The target is tRNA (adenine(58)-N(1))-methyltransferase TrmI, an enzyme that methylates adenine 58 of tRNA; the chain used here may be one domain of it.

Target sequence: MRTIQKVLVHTKTGKRFLVKSIEDDFHTSFGTISCADMKSDKEMVESSKKEKFIVLEPSFVDLLAEMQRGPQVITAKDIGWIIAKTGVNGMSRVVDAGGGSGALCFSLANICKEVFVYEVNSEHFTILEKNKKLFGFANVTLKKESVYTGLTERDVDVVTLDLAEPWKALTSVEKALKTGGFLVVYLPNMLQVKDFIDALRGSRIRLLEMVEVLERQWKVEEKILRPEFEMLGHTGFLLLGRKM

The binder is a 93-residue minibinder built from helices, and helices 1 and 3 face the target.

Starting design: DDPRDIIYKMEDYVDDEIKEPIRRGGFRNDEEFERKFRKAKFLYELLKKLLKENPEEFSKSEIKRLLETFEDAIESMKFILSYFKEYERRRRR

Structure prediction before any mutation:
């Protein structure tokens, strides 16, 4: 069950407010929105200061925006590539190792049948637990365990690795993946990429692709239409393998 | 000034200057991030003081929401610092 019940958008500024409970009045610097109004079917409400708000049902992207995040190392462009290249769907069972704050694993959970997340770092695991509660996904299993000691899942469709030494996980990954299943590895460093590629030579996993995904933002305002001067450059290398 | 007005403006700062930029992604561990981190911690201490000094001005659910907003922002910034240090180590080998 999701913990966000409504999204309020202040019309003049576009500022969004995520409402966890509609049983109490919601207080902002733009005034108070009554719980009666939030429980209603109204699409537009007024605060105590006569400020207008649009009332929305929360979507997955509203929840993703509210979750606690670390650095945006793996981003929407990378996640989209992973989803498209692995073909995950509502029947897919996925293992994500090195879960971090959960951007990838929760995006997968929004699509897949089951997601198993391995994260050994206590601080990251606590954040994953908090974010899991935010989304309310019943199909996510968090495991405070090292993927290097083994995976208990079998016949999984996809394994994603965001680890310092993914080559050390290859034996475990082979056992967990179904034949024809995909391995995705995210690495920031070309030397790590080389070590991983070298390790694949002794495995049933064939490298299919290695890419970097680049995204150029544009500034779109009433009288401005241009690329942003700053661009988030290299976020990491994505490697796609398939168990054969 | 009115403690409610002060607190909600502090909440706006955390939302707009910390949480929203984090949500959009693309951040650096630099002087601007460090200044925002220090300000967030200062505003959190100020929030706690104002809530303690004005116990009848705020409902329990409102107090919980306000504290969570600031605590979440600070935890996110701590996580970013930790993750950035780990990310740099992984790049360098």
């Amino acid at each position: 069950m999701r913990t966000i019940q409504k999204v309020l958008v202040h019309t003049k500024t576009g500022k969004r407010f995520l409402v966890k409970s509609i049983e109490d009045d919601f207080h902002t610097s733009f005034g108070t929105i009554s719980c009666a109004d939030m429980k209603s079917d109204k699409e537009m409400v007024e605060s105590s200061k006569k400020e207008k708000f649009i009332v929305l049902e929360p979507s997955f992207v509203d929840l993703l925006a509210e979750m606690q995040r670390g650095p945006q190392v793996i981003t929407a462009k990378d996640i989209g590539w992973i989803i498209a290249k692995t073909g995950v769907n509502g029947m897919s069972r996925v293992v994500d190792a090195g879960g971090g704050s959960g951007a990838l694993c929760f995006s997968l959970a929004n699509i897949c049948k089951e997601v198993f997340v391995y994260e050994v770092n206590s601080e990251h695991f606590t954040i994953l637990e908090k974010n899991k509660k935010l989304f309310g996904f019943a199909n996510v299993t968090l495991k405070k365990e090292s993927v290097y000691t083994g995976l208990t899942e079998r016949d999984v469709d996809v394994v994603t690795l965001d680890l310092a030494e993914p080559w050390k996980a290859l034996t475990s990954v082979e056992k967990a993946l179904k034949t024809g299943g995909f391995l995705v590895v995210y690495l920031p460093n070309m030397l790590q990429v080389k070590d991983f590629i070298d390790a694949l030579r002794g495995s049933r996993i064939r490298l299919l692709e290695m890419v970097e995904v680049l995204e150029r933002q544009w500034k779109v305002e009433e009288k401005i239409l241009r690329p942003e001067f700053e661009m988030l450059g290299h976020t990491g290398f994505l490697l796609l393998g398939r168990k054969m | 000034d009115d403690p409610r007005d002060i607190i909600y403006k502090m909440e706006d700062y955390v939302d707009d200057e910390i949480k929203e930029p984090i949500r959009r992604g693309g951040f650096r561990n630099d002087e601007e991030f460090e200044r925002k981190f220090r300000k967030a911690k200062f505003l959190y201490e100020l929030l706690k003081k104002l809530l303690k000094e004005n116990p009848e001005e705020f409902s329990k659910s409102e107090i919980k929401r306000l504290l969570e907003t600031f605590e979440d922002a600070i935890e996110s910034m701590k996580f970013i610092l930790s993750y950035f240090k780990e990310y740099e180590r992984r790049r360098r080998r």

Every structure here is a computed model, and every verdict on binding is inferred from such models; nothing has been measured.

The site mixes charge, polarity and grease. On the target, K15 and F17 sit in strands, while K20, D24, F26, H27, T28, S29 and K49 lie in loops. A further loop, Q68 to Q72, runs beside helix residues A65, E66, E123, I127 and K130. In the starting design, the binder's helix 1 sets D12, D15 and D16 against K15, and its helix 3 lays F79 and I80 over the G70 region.

## Design 1: R91H

The R91H variant looks like a better binder than the starting design, by prediction, and becomes the working design. Position 91 is near the end of helix 3. The original arginine makes a backbone H-bond to the target's N189; the histidine instead packs against P188 and H-bonds to Q192. A ring that is also polar plausibly suits this mixed pair of neighbors.

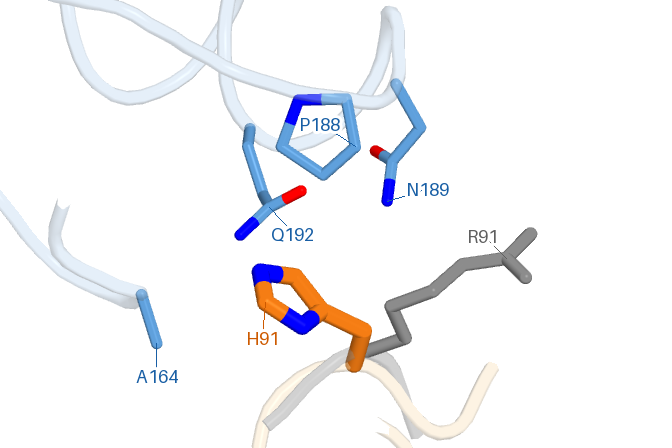
R91H, with the old side chain in gray and the new one in orange, beside the target's A164, P188, N189 and Q192 in blue. These views use one predicted model apiece and draw its polar contacts as dashes; the text goes by what most predictions agree on, which may be fewer bonds.

## Design 2: I80M/F84L/R90K

Introducing I80M/F84L/R90K into the binder keeps its predicted affinity for the target about the same, so none of the three is carried forward. All sit on helix 3. M80 still covers G70 and P71, and L84 still covers P71, as the old side chains do. K90 keeps A164, adds L163, and H-bonds to the backbone of D162, while its own backbone H-bonds to Q192. The greasy swaps probably change little because they preserve hydrophobic character.

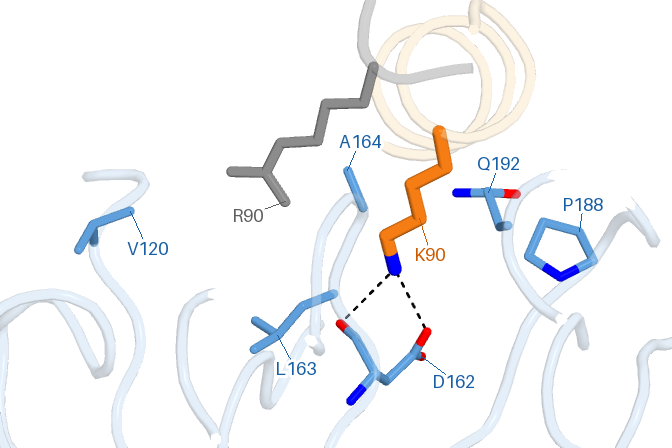
R90K beside the target's V120, D162, L163, A164, P188 and Q192.

## Design 3: S61A

What is modeled in this case is S61A, and it appears to leave predicted binding about unchanged; the working design keeps S61. This position, on helix 3, rests against the target's D24 with either side chain. The pose shifts, with F79 gaining P71 while S82 loses an H-bond to E123, F84 loses P71 and Y87 loses P188. The serine hydroxyl seems to matter little here.

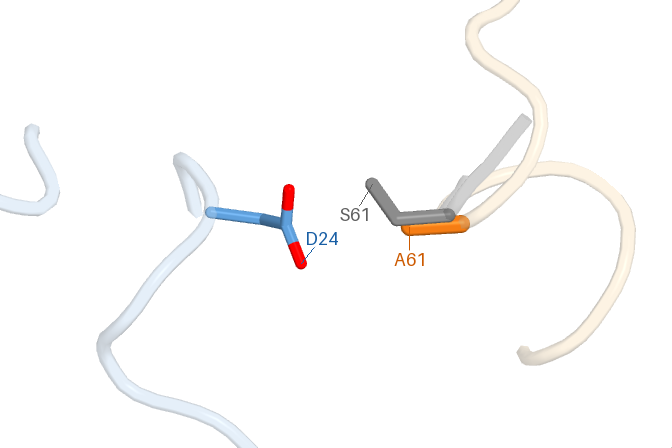
S61A beside the target's D24.

## Design 4: E11P/H91I

Annotation for E11P/H91I: strongly affinity-reducing, as predicted. The working design stands. E11, in helix 1, only grazes H27, and H91 packs on P188 and H-bonds to Q192. With both mutations, the model no longer settles on a trustworthy binding pose, so new contacts cannot be read. Proline tends to disrupt helices, which may contribute, but the two changes are not separated.

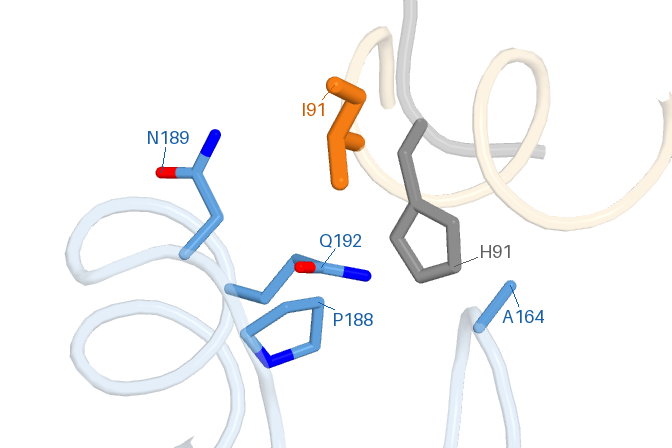
H91I beside the target's A164, P188, N189 and Q192.

## Design 5: D12N/F79M/Y83W

The D12N/F79M/Y83W variant looks like a far worse binder than the working design in the prediction, and is dropped. In helix 1, N12 keeps an H-bond to K15 but loses the salt bridge, along with the H-bond to S29. In helix 3, M79 retains only I127 of F79's wide set of contacts, and W83 trades H124 for G70 while keeping P71. Elsewhere, D5 loses its salt bridge with K49. Lost negative charge near the lysines is one likely cost, though the mutations arrive together.

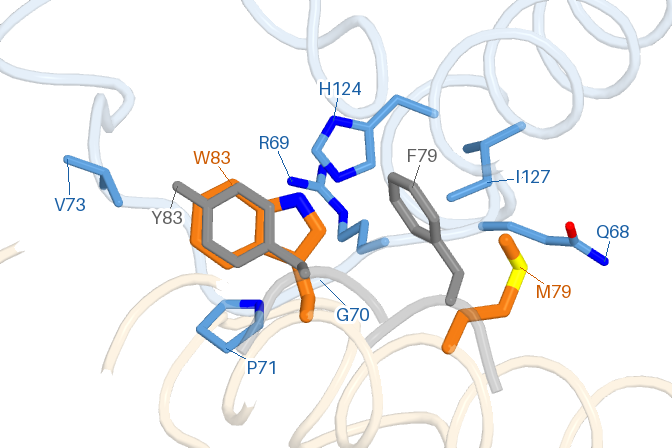
Y83W and F79M beside the target's Q68, R69, G70, P71, V73, H124 and I127.

## Design 6: R23K/E75K/E86D

Introducing R23K/E75K/E86D into the binder lowers its predicted affinity for the target by a large margin, and the working design is unchanged. K23, at the end of helix 1, still packs on A65 and gains a salt bridge with E66, but gives up an H-bond to the backbone of A65. On helix 3, position 75 touches Q68 only lightly either way, and D86 loses a faint contact with N121. Y87, R90 and H91 also lose their packing on the target. These contacts do not show which mutation is responsible.

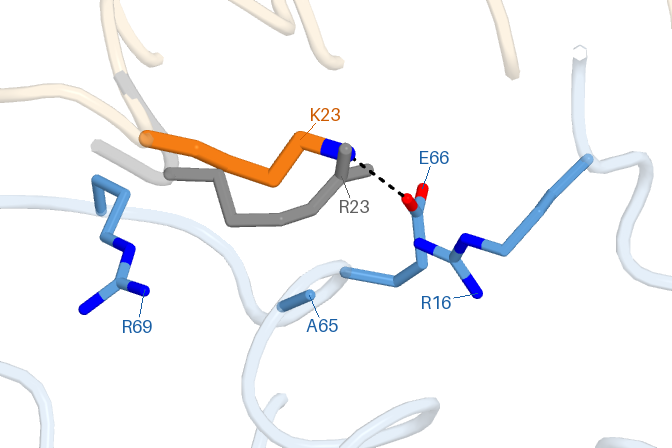
R23K beside the target's R16, A65, E66 and R69.

## Design 7: G26E/F79L

What is modeled in this case is G26E/F79L, and it appears to enhance predicted binding; both mutations enter the working design. G26, in the loop after helix 1, merely grazes L232, and E26 has no steady contact. On helix 3, L79 gives up R69, S101 and H124, keeps G70 and I127, and gains E123. The pose shifts: R23 now packs on R69, D72 packs on Q68, and S76 H-bonds to the backbone of R69. A smaller greasy side chain may let the helix sit better, but G26E is not ruled out as a contributor.

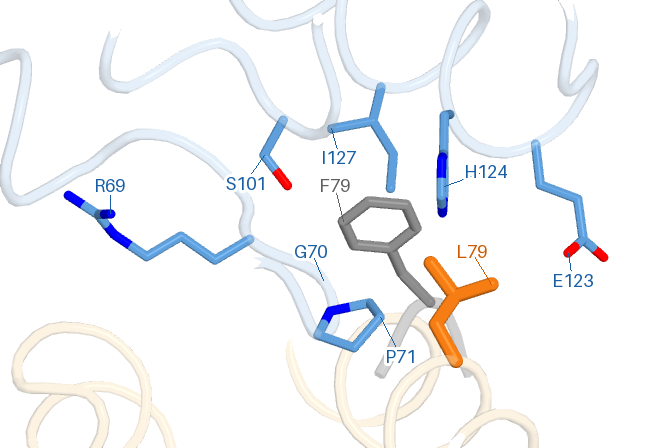
F79L beside the target's R69, G70, P71, S101, E123, H124 and I127.

## Design 8: K9R/L79I

Annotation for K9R/L79I: strongly affinity-reducing, again a prediction. Neither is kept. K9, on helix 1, has only a slight contact with S29, which R9 loses. I79 still packs on G70 and I127 but loses E123, and R23, F27 and D72 each lose a packing contact. Isoleucine is as greasy as leucine but differently shaped, so shape may count at 79; the pairing leaves that open.

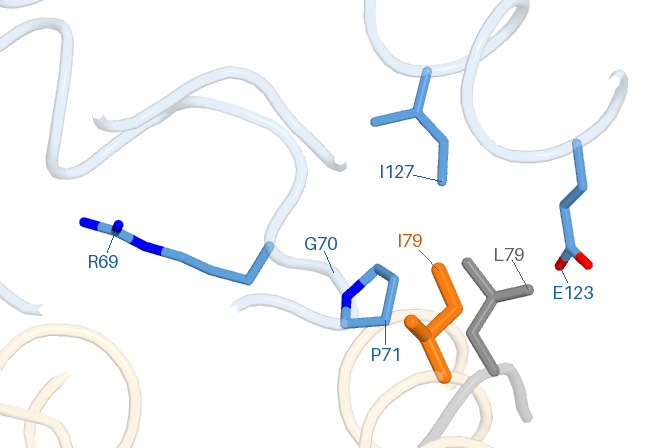
L79I beside the target's R69, G70, P71, E123 and I127.

## Design 9: F27H/E68D/L79K

The F27H/E68D/L79K variant looks like a far worse binder than the working design, on prediction, and goes no further. F27, in the loop after helix 1, packs on P71 and V73; H27 of the binder reaches nothing steadily. E68 loses its salt bridge with K20 when shortened to aspartate. K79 keeps G70 and I127 and adds P71, but loses E123, while D72 loses its salt bridge with K130. A charged side chain probably fits the greasy spot at 79 poorly, though three changes share the result.

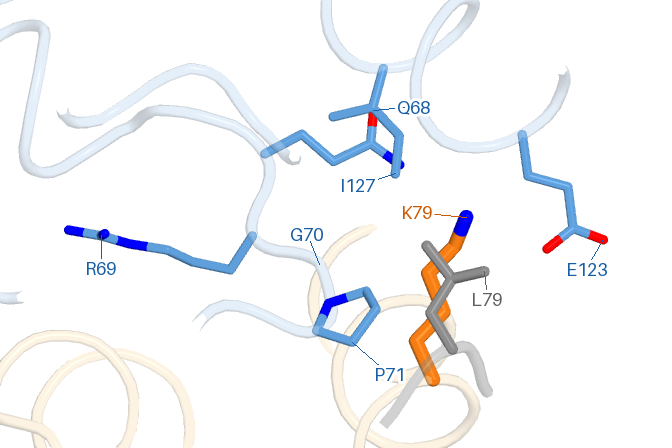
L79K beside the target's Q68, R69, G70, P71, E123 and I127.

## Design 10: E62D/D72Y/I80S

Introducing E62D/D72Y/I80S into the binder lowers its predicted affinity for the target, and the working design stays put. All three lie on helix 3. D62 still packs on the target's H27 and adds an H-bond to it. Y72 keeps the backbone H-bond to Q68 but loses the salt bridge with K130, and S80 loses G70. Losing a charge pair and greasy surface together plausibly outweighs the gain at 62.

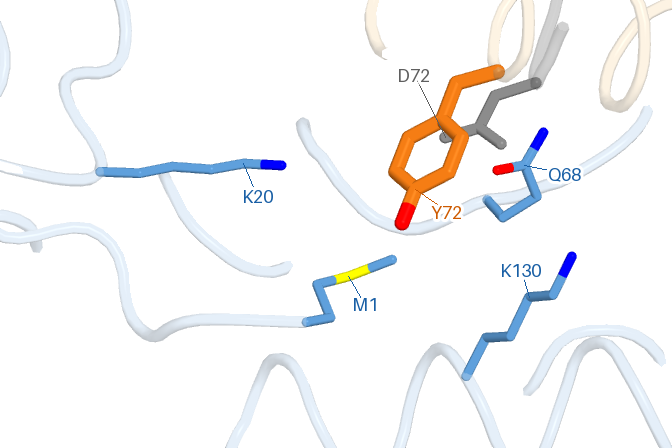
D72Y beside the target's M1, K20, Q68 and K130.

## Design 11: D5N

What is modeled in this case is D5N, and it appears to impair predicted binding, so D5 stays. This single mutation is easy to read. D5, early in helix 1, forms a salt bridge with the target's K49; N5 has no steady contact. Asparagine is similar in size but uncharged, so the missing charge is the likely cause.

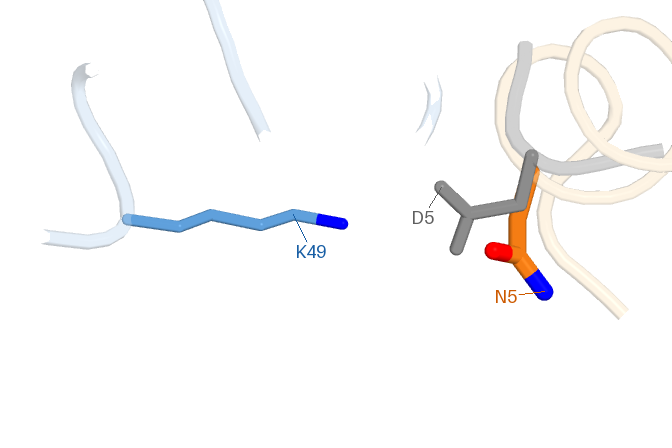
D5N beside the target's K49.

## Design 12: E11L/F27Y/S82K

Annotation for E11L/F27Y/S82K: affinity-enhancing, by prediction, and all three join the working design. Position 11 has no steady contact before or after. Y27 only skims G70, P71 and Q72, where F27 packs on P71 and V73. On helix 3, S82 makes no steady contact, whereas K82 forms a salt bridge with E123. E68 loses its salt bridge with K20. The new pairing of opposite charges at 82 is the clearest gain, but the credit cannot be divided.

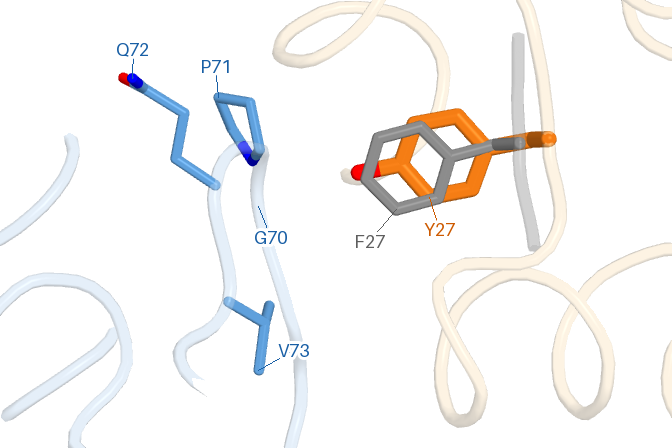
F27Y beside the target's G70, P71, Q72 and V73.

## Design 13: S61T

The S61T variant looks like neither a better nor a worse binder than the working design, as computed, and S61 remains. T61 keeps the H-bond to D24 and also packs on it, while L79 loses I127. Threonine retains the hydroxyl, which fits the small effect.

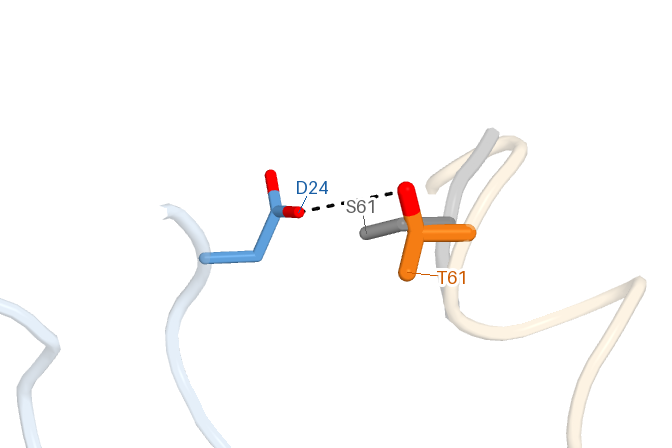
S61T beside the target's D24.

## Design 14: R4A/E62Y/Y83N

Introducing R4A/E62Y/Y83N into the binder sharply lowers its predicted affinity for the target; nothing is carried over. In helix 1, R4 H-bonds to H27, and A4 cannot. On helix 3, Y62 still packs on H27, but N83 keeps only P71, losing both the packing and the H-bond that Y83 has with Q72. R65 also loses its H-bond to the backbone of H27. Fewer polar and aromatic contacts plausibly explain the drop, without singling out one mutation.

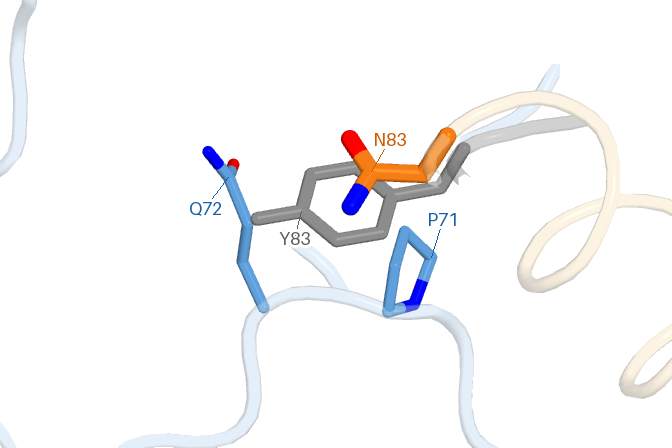
Y83N beside the target's P71 and Q72.

## Design 15: D2K/F42K/S61T

What is modeled in this case is D2K/F42K/S61T, and it appears to leave predicted binding much as it was; the working design does not change. Positions 2 and 42 have no steady target contact with either residue. T61 again H-bonds to D24 and packs on it. R4 gains packing on H27, and E68 regains its salt bridge with K20, yet the verdict does not move, and the contacts do not say why.

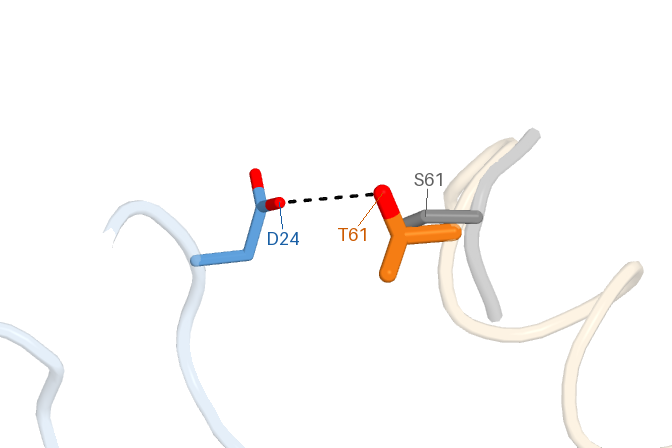
S61T, modeled with D2K and F42K, beside the target's D24.

## Design 16: A40L/K41E/Y87K

Annotation for A40L/K41E/Y87K: affinity-neutral, as predicted, and the working design keeps its own residues. Positions 40 and 41, on helix 2, and 87, on helix 3, have no steady target contact before or after. Even a reversed charge at 41 probably matters little so far from the target.

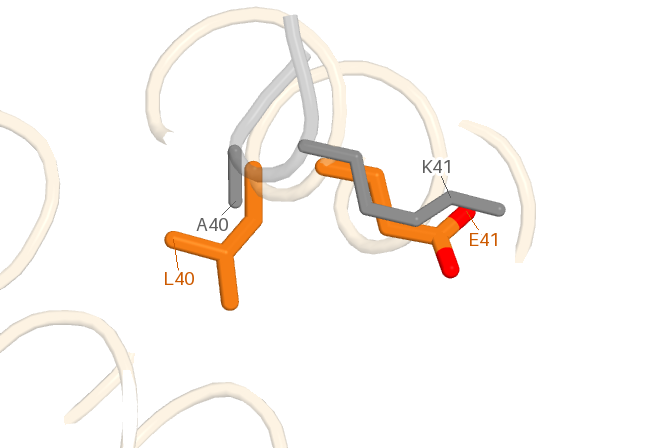
A40L and K41E, with no target residue close enough to be drawn.

## Design 17: E62Y/E68S/I80R

The E62Y/E68S/I80R variant looks like a far worse binder than the working design, according to the model, and is set aside. Before the change, E62 packs on the target's H27, E68 grazes K20, and I80 packs on G70 and P71. Afterwards no reliable pose emerges, so the new contacts are unknown. A charged arginine in place of greasy I80 is a plausible problem, but not an isolated one.

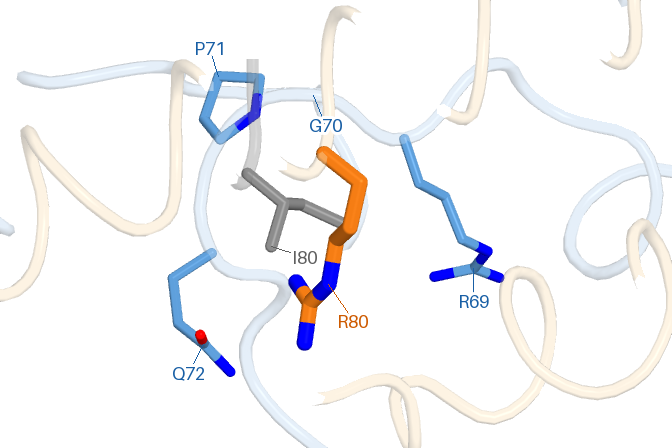
I80R beside the target's R69, G70, P71 and Q72.

## Design 18: D12S

Introducing D12S into the binder lowers its predicted affinity for the target by a large margin, so D12 is retained. D12 holds a salt bridge with K15 and an H-bond to S29; S12 only brushes both. Serine is shorter and uncharged, so it probably cannot replace aspartate beside a lysine.

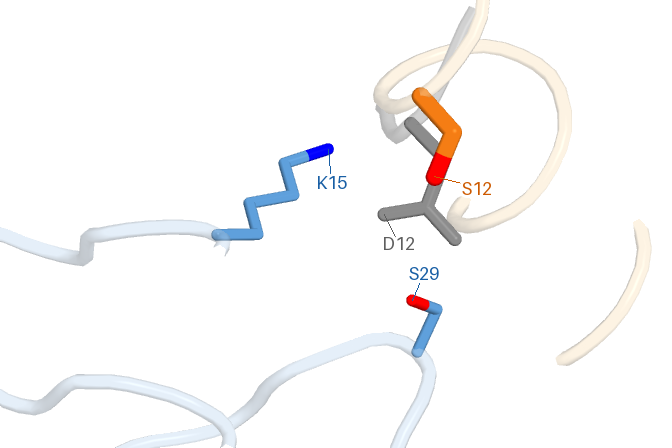
D12S beside the target's K15 and S29.

## The overall best

The best design is the one from design 12, carrying E11L, G26E, F27Y, F79L, S82K and R91H. It is predicted to bind far better than the starting design.

Final design: DDPRDIIYKMLDYVDDEIKEPIRRGEYRNDEEFERKFRKAKFLYELLKKLLKENPEEFSKSEIKRLLETFEDAIESMKLILKYFKEYERRHRR

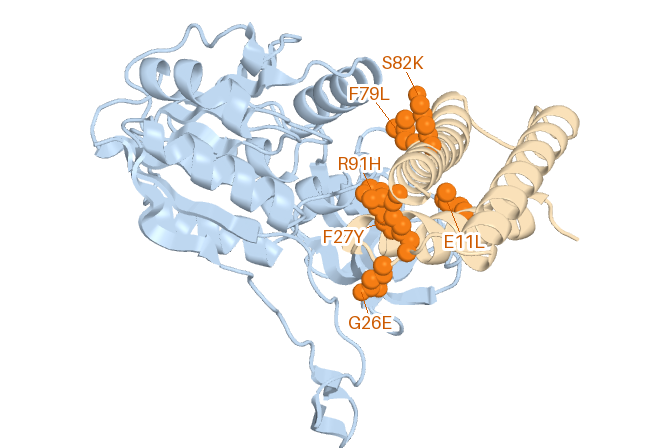
The whole final complex, with the target in pale blue, the binder in pale orange, and the side chains that differ from the start as orange spheres.

## What this target wants from a binder

The predictions favor an acidic helix 1 facing the target's lysines. D12 against K15 and D5 against K49 have the firmest support, since each weakens when changed alone. D15 and D16 also pair with K15, but are never tested.

On helix 3, the predictions favor a greasy side chain at 79 and 80, over G70, P71 and I127. Leucine is the best seen at 79; methionine, isoleucine and lysine there all come in much weaker designs, though always with other mutations. At 80, methionine is tolerated, while serine and arginine appear only in weaker combinations. Y83, which reaches P71 and Q72, is best kept, with the same caution.

Charge should also match along helix 3: D72 suits K130, and a lysine at 82 suits E123. Position 61 accepts serine, alanine or threonine beside D24. Histidine at 91 helps when tested alone, although it has no steady contact in the final model. Surfaces far from the target, such as positions 40 and 41, offer little to gain. What to avoid, on these predictions, is removing acids that face lysines or placing charge in the greasy patch around G70.